# Mutations in a nanobody against a PemK/MazF family toxin

Target, a type II toxin-antitoxin system PemK/MazF family toxin from Agaricineae (possibly a single domain): MSYQYFNEGDIMKAKPKHFIPRPEGAGNVGQHPVIILTSPDPNGYVLVAPMSHNHPDGTPTRRASRYGLPVDPVKGESQVNVGHPKVIHQDNLRPNKPHAAMRYQDYLALKTDIFQHVPRQTW

Starting nanobody: QLQLVESGGGLVQAGGSLRLSCTASGSTFIMGWFRQGPGKEREFVAYIWGSGSSTYYADSVKGRFTISRDNAKNTLYLQMNSLKSEDTAVYYCAAISFSSPGSRVWGKGTRVTVSS

Modelled complex:
């Protein structure tokens, strides 16, 4: 797939090996839910907030329930990566089945949390 | 490396207006303003998301401040009207870019002093 239709706040799937920057150990990690934060740029790149149960040390996260997102009854509650958004090419996004999106108010809360909690660049 | 340069700070009478500018050295996906008053923690003021389609304001400035951006100039603006002494602070521009999405970059700040 070289093109997909999606909107901000949609929940899609992606493999972490395709994230920029690429996480350590990502080659063996399967698809994770990601929240779409932007439309694609002219080169097809999209900013996303990944969800997972494991995040690098020190990454600011928020529990999925803060944003009204469902909790997996087997795996438990995932965390939304508000501190380190990732870049991914749209061709590496996969649709969620069925289609899923955040409610508008929850998405606004997420955007605010991201802007407030992404770490400052070290001087 | 993304760099941000603020301008437009100064001394202004209560009830007055001031416009801050912040020029980025490259493209950003989100820009916004924080401020730090004397003896206070830095607090969020406003942000503008993406190319300008979504804005959000702290309750303390809503209705008085307007954030906007000129994407052709990579420049962020904060129009501040009906200024109060409580708005006295160093105002910091902040941005997140596609090239460094895990890092929020800060300007050096511009001082706003609101006199009675």

The site comprised a target helix spanning roughly Y107 to Q116, the residues just beyond it, and a neighboring patch of loops and strands including L37, T38, Y45, L47 and V87. Nanobody I30, F34, F44, Y47 and A94 gathered around target F115, while nanobody F29 and F98 lay on the patch. Numbering is sequential along each chain and follows no antibody scheme.

All structures were modeled, and every binding outcome is a prediction drawn from those models, with nothing measured. Each variant was built from and compared with the template, the best design up to that point.

## W49G

W49G was predicted to impair binding severely. In the nanobody's second binding loop, CDR2, W49 had rested against target L37, K111 and I114 and formed a hydrogen bond to the L37 backbone. Glycine has no side chain to do either, which probably explains the loss, although the variant could not be placed reliably on the target.

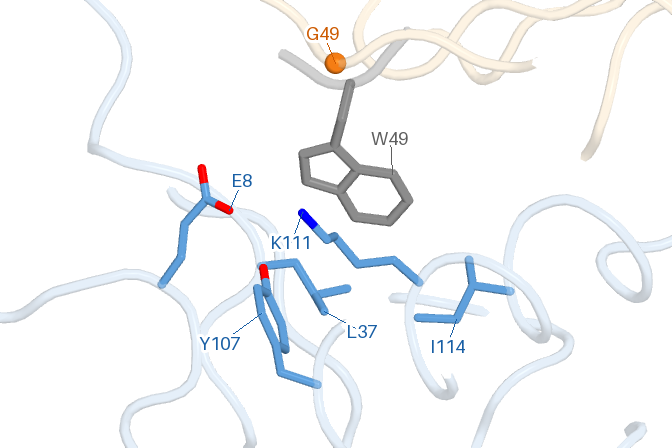
W49G laid onto the template's pose, with the old side chain in gray, the new residue in orange and target L37, K111 and I114 in blue. Each close-up shows one of several predicted models, with close polar atoms joined by dashes; only those that persist from model to model count as bonds in the text.

## W49F

With W49F, predicted binding was also much weaker, and no dependable pose emerged. Phenylalanine is aromatic, but it is smaller than tryptophan and lacks the ring NH that can bond to the backbone of target L37. An aromatic ring alone appeared insufficient.

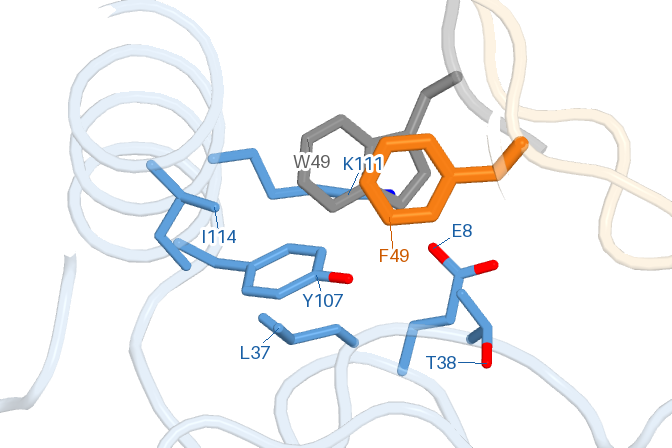
W49F beside target E8, L37, K111 and I114.

## A94W+I96M+R104W

The combination A94W+I96M+R104W greatly weakened predicted binding. In the template, A94 touched target F115, I96 in the CDR3 loop touched target V118, and R104 formed hydrogen bonds along the target backbone between F115 and Q121. The variant's placement was uncertain. Crowding at position 94 and loss of the arginine's bonds were both plausible causes, but the mutations were not isolated.

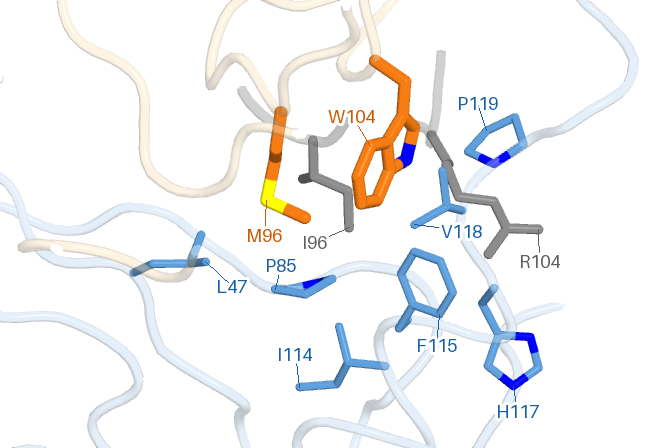
R104W and I96M near target L47, I114, F115 and V118.

## F98R

Predicted binding was weaker after F98R, in CDR3. The phenylalanine had lain against target Y45 and V87, whereas arginine formed a salt bridge with target D41. Elsewhere, nanobody Y47 lost its hydrogen bond to target T112, and nanobody W49 lost contact with target I114. The new charge pair apparently did not repay these losses.

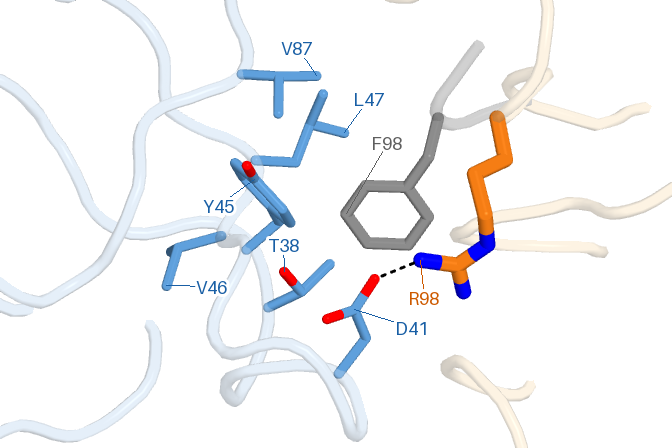
F98R with target D41, Y45 and V87.

## G32V

G32V was predicted to impair binding. Just past the CDR1 loop, the glycine had only grazed target F115. Valine added hydrophobic bulk there, but the modeled complex was too uncertain for its contacts to explain the result.

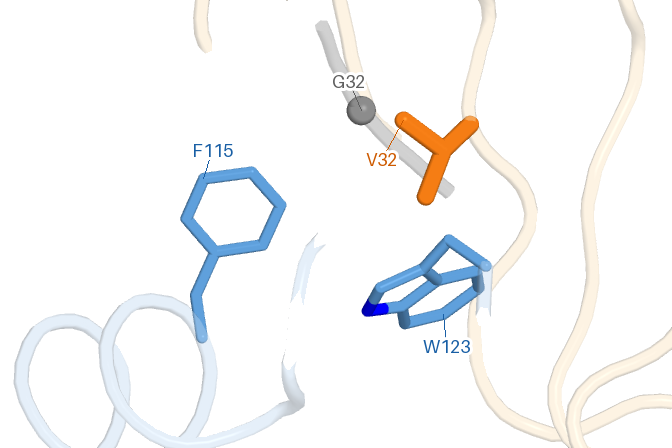
G32V near target F115 and W123.

## R104N

The R104N variant had weaker predicted binding. Arginine had donated hydrogen bonds to the backbone of target F115, Q116 and V118, around the end of the helix. Asparagine can also donate such bonds but is shorter and uncharged, so it may have fallen short of these partners. No trustworthy pose was available to check this.

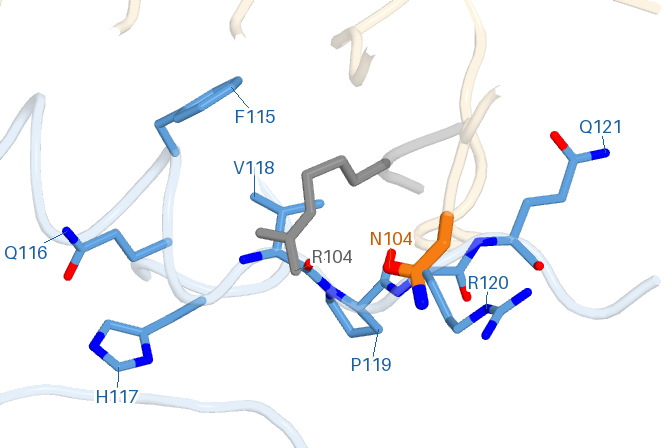
R104N laid onto the template's pose, alongside target F115 through Q121.

## W49L

A large drop in predicted binding followed W49L, and the binding geometry was unresolved. Leucine is hydrophobic, but offers neither a broad ring for target K111 and I114 nor a side-chain donor for the L37 backbone. Together, the replacements of W49 suggested a need for tryptophan's size, its hydrogen bond, or both.

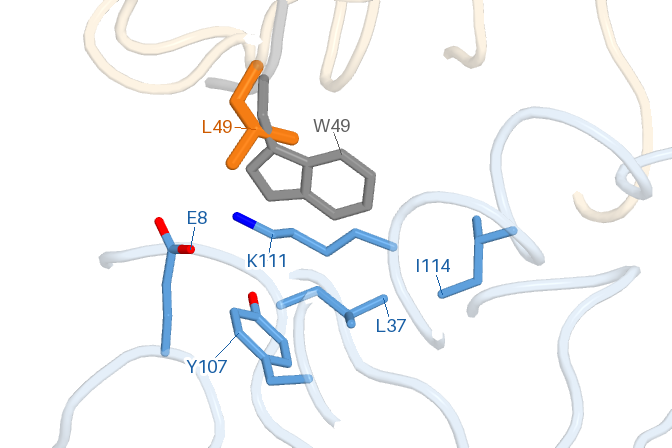
W49L laid onto the template's pose, near target L37, K111 and I114.

## V105T

V105T weakened predicted binding. At the end of CDR3, valine had made only marginal contact with target Q121, and the similarly shaped but more polar threonine made no consistent contact. So small a difference at the interface did not account for the outcome.

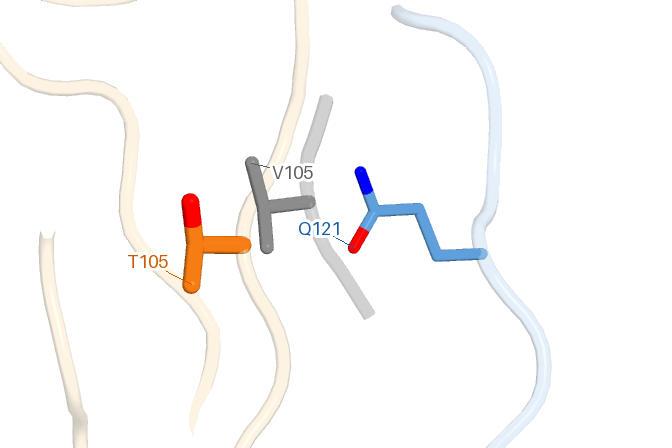
V105T near target Q121.

## I30V+Y56M+F98A

I30V+Y56M+F98A was predicted to improve binding and became the template. V30 kept the contact with target F115. M56 merely brushed target T112, where tyrosine had packed, and A98 exchanged close contact with target Y45 and V87 for glancing contact with D41 and V87.

The new packing appeared elsewhere: nanobody F29 reached target Y45, F34 reached target V118, and I96 reached target L47. Smaller side chains may have let the surfaces settle together differently, though no single mutation could be credited.

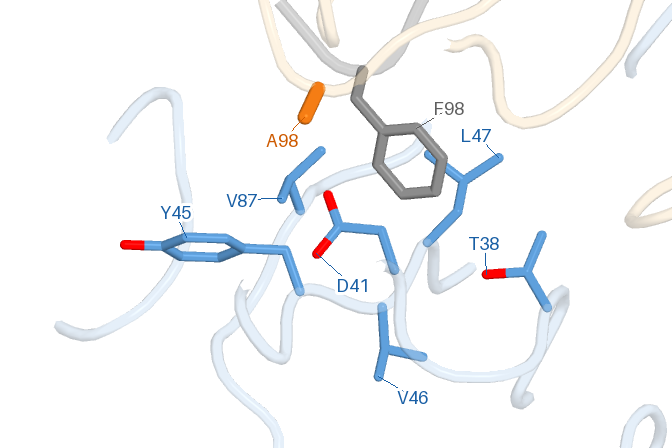
F98A with target D41, Y45 and V87.

## W49F+S103V+R104Q

Against the new template, predicted binding was far weaker for W49F+S103V+R104Q, which had no reliable pose. S103 had lacked a stable partner, but W49 had bonded to the backbone of target L37, and R104 to that of target I114, F115 and H117. W49F had been very damaging alone and may have sufficed here, leaving the other mutations' effects unknown.

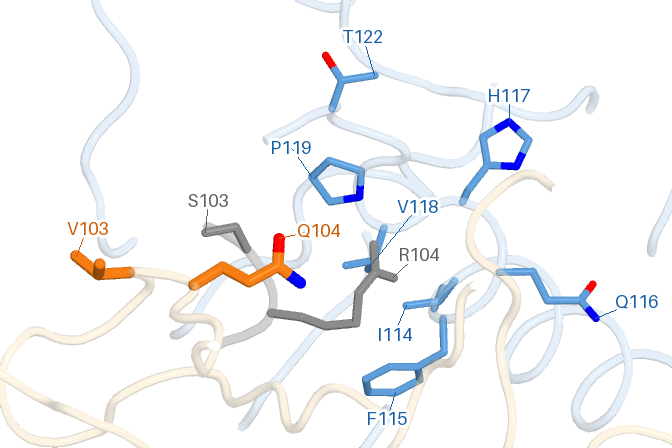
R104Q and S103V near target I114, F115, H117 and V118.

## I96F

I96F strengthened predicted binding and was carried forward. Isoleucine had touched only target L47, whereas phenylalanine also reached P85, I114 and F115. The larger ring seemed to fill a hydrophobic space between the target's strand and helix. Nanobody F29 and A98 gained contacts with target V87 and Y45, respectively, while some others lapsed, including the bond from nanobody R104 to the target I114 backbone.

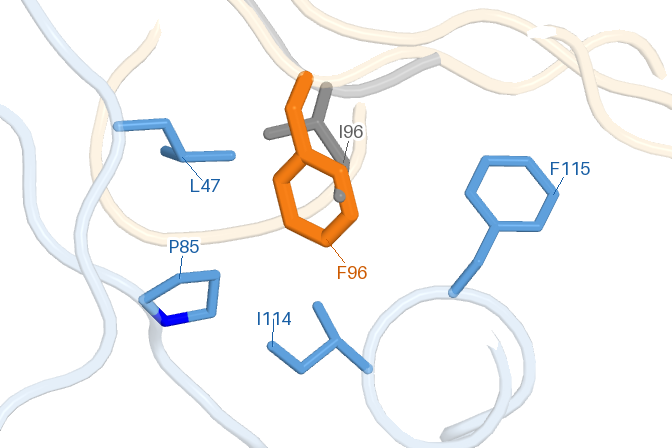
I96F among target L47, P85, I114 and F115.

## F29H

F29H, in CDR1, was predicted to impair binding. Phenylalanine had covered target T38, D41, Y45, V46, L47 and V87. Histidine added a hydrogen bond to T38 but gave up Y45, V46 and V87. This largely nonpolar strand surface appeared better served by broad hydrophobic coverage than by a smaller, polar ring.

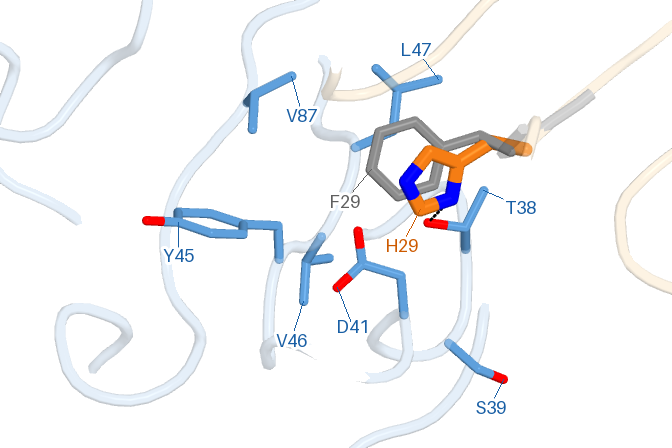
F29H with target T38, D41, Y45, V46, L47 and V87.

## P101G

Predicted binding was stronger with P101G, which joined the template. Proline in CDR3 had rested on target I20 and V87; glycine instead made a backbone hydrogen bond to target H84. Nanobody S103 also bonded to H84, and R104 regained the target I114 backbone, although F29 lost target V87. Glycine has a backbone NH and a flexibility that proline lacks, which probably allowed the loop to rearrange.

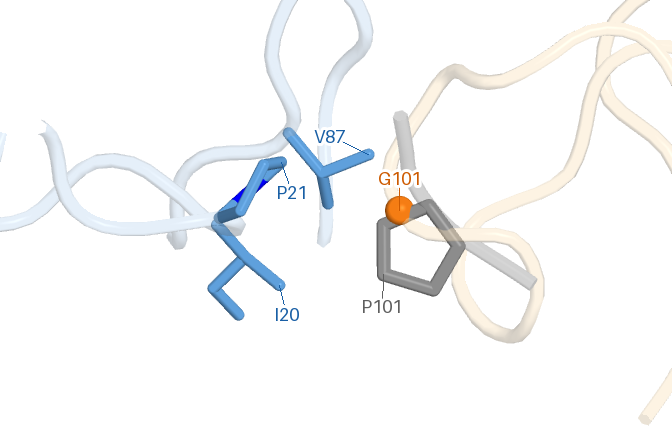
P101G near target I20, P21 and V87.

## M56Y

The reversion M56Y left predicted binding essentially unchanged, and the template kept methionine. Just after CDR2, M56 by now lay against target L108, while tyrosine touched both L108 and T112. The position seemed to accept either residue, suggesting that Y56M had not been the main source of the earlier joint gain.

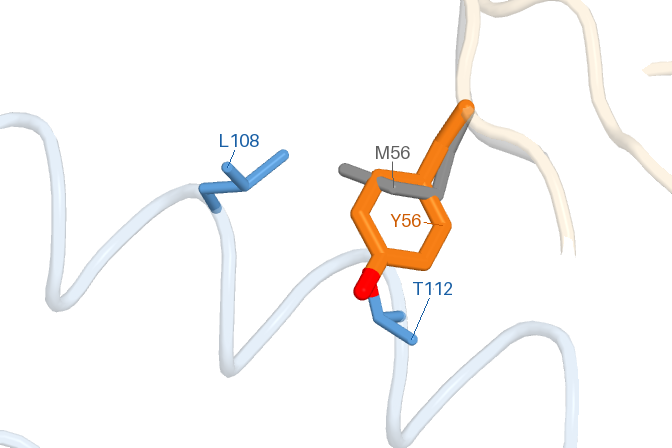
M56Y beside target L108 and T112.

## R104E

R104E led to weaker predicted binding. Arginine had bonded to the backbone of target I114 and F115 and leaned on H117, but glutamate found no lasting partner. The bonds from nanobody G101 and S103 to target H84 disappeared too. Carbonyl oxygens exposed at the end of a helix favor donors and positive charge, so a carboxylate was probably a poor match.

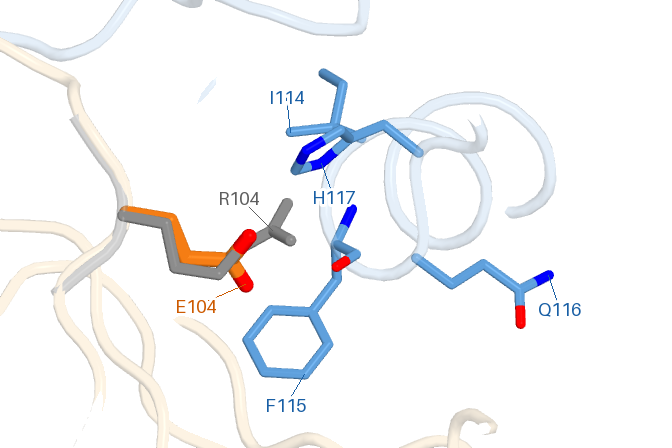
R104E near target I114, F115, Q116 and H117.

## F96I+G101P+S103T

F96I+G101P+S103T was predicted to impair binding greatly. I96 touched target L47 in place of P85, I114 and F115. P101 lay on target I20, P21 and V87, and neither it nor T103 bonded to H84. New bonds from nanobody R104 to the backbone of target V82 and G83 evidently did not compensate. Reversing two favorable mutations probably explained much of the loss, and the share due to S103T could not be separated.

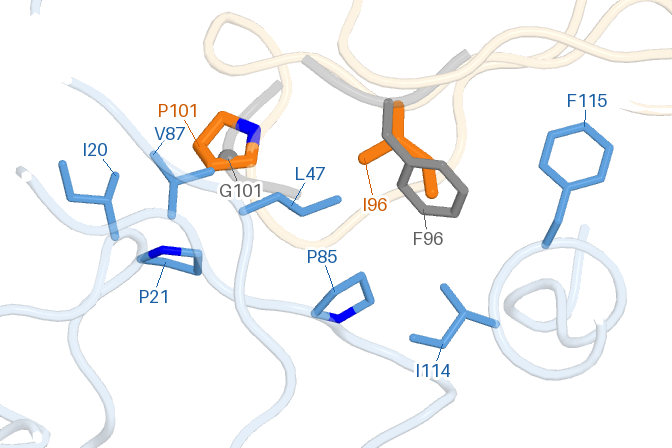
G101P and F96I with target I20, P21, L47, P85 and F115.

## R104K

With R104K, predicted binding stayed about the same, and arginine was retained. Lysine bonded to the backbone of target F115 and H117, where arginine had used I114 and F115, and it also packed against F115. Nanobody W49 lost contact with target I114. Set beside the asparagine and glutamate variants, this suggested that position 104 needed a long, positively charged donor.

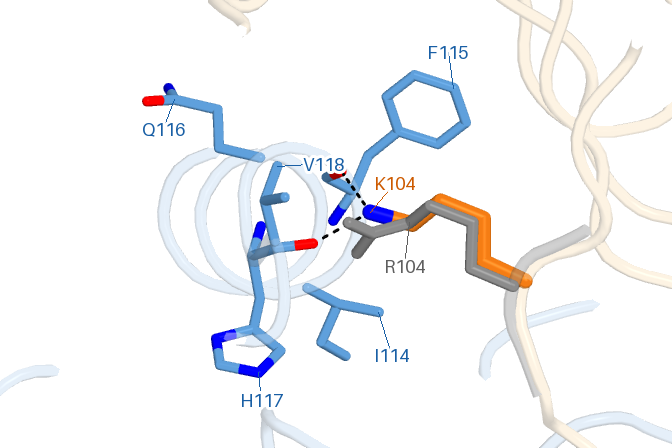
R104K alongside target I114 through V118.

## G32I

G32I made no clear difference to predicted binding and was not adopted. Isoleucine packed against target F115, which glycine had scarcely reached, but nanobody F34 and F44 lost their contacts with that ring. Nanobody W49 gained a hydrogen bond to target E8, and Y47 gained contact with target Q116 while losing its bond to T112. Gains and losses appeared to cancel. Because isoleucine is larger than valine, bulk alone could not explain the G32V result, although the templates differed.

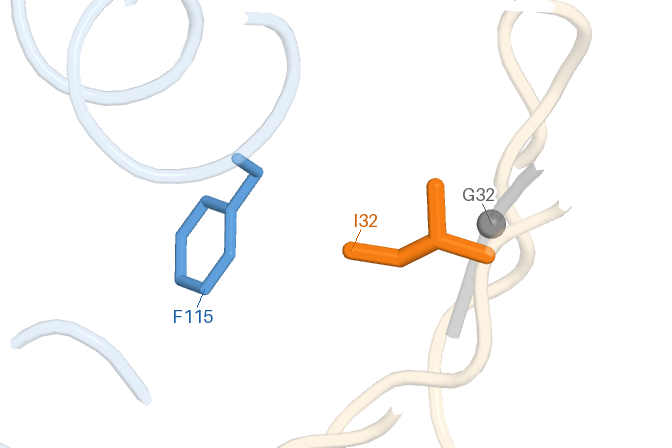
G32I beside target F115.

## The final design: I30V+Y56M+I96F+F98A+P101G

The best design overall was the template established by P101G: QLQLVESGGGLVQAGGSLRLSCTASGSTFVMGWFRQGPGKEREFVAYIWGSGSSTMYADSVKGRFTISRDNAKNTLYLQMNSLKSEDTAVYYCAAFSASSGGSRVWGKGTRVTVSS

Its predicted binding was much stronger than that of the starting nanobody, and its interface was modeled with confidence.

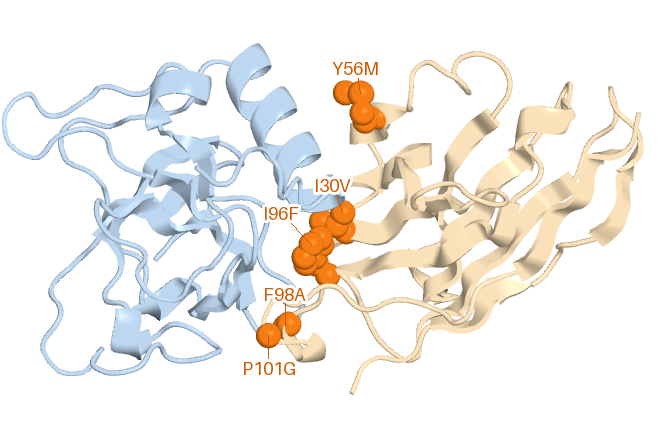
The final complex, with the target in pale blue, the nanobody in pale orange and the side chains that differ from the start as orange spheres.

## What the predictions favored

Along the target helix, the predictions favored a hydrophobic, mostly aromatic enclosure of F115, supplied by nanobody V30, F34, F44, Y47 and F96. Phenylalanine outperformed isoleucine at 96, where it also reached target P85 and I114. Position 49 needed tryptophan, which combined packing on the helix with a bond to the target L37 backbone. Nanobody Y47 and S54 added hydrogen bonds to target T112 and K111, but neither was varied. At the end of the helix, arginine or lysine suited nanobody position 104.

On the neighboring patch, the predictions favored phenylalanine at nanobody position 29 and glycine at 101, which joined S103 in bonding to target H84. Alanine at 98 was supported only as part of a combination, and position 56 accepted methionine or tyrosine.

The nanobody changes to avoid were smaller residues at 49, short or acidic ones at 104, histidine at 29, arginine at 98 and proline at 101, along with the unexplained G32V and V105T. A new salt bridge or hydrogen bond did not improve predicted binding at 98 or 29, where it came at the cost of nonpolar contact with the target's strands.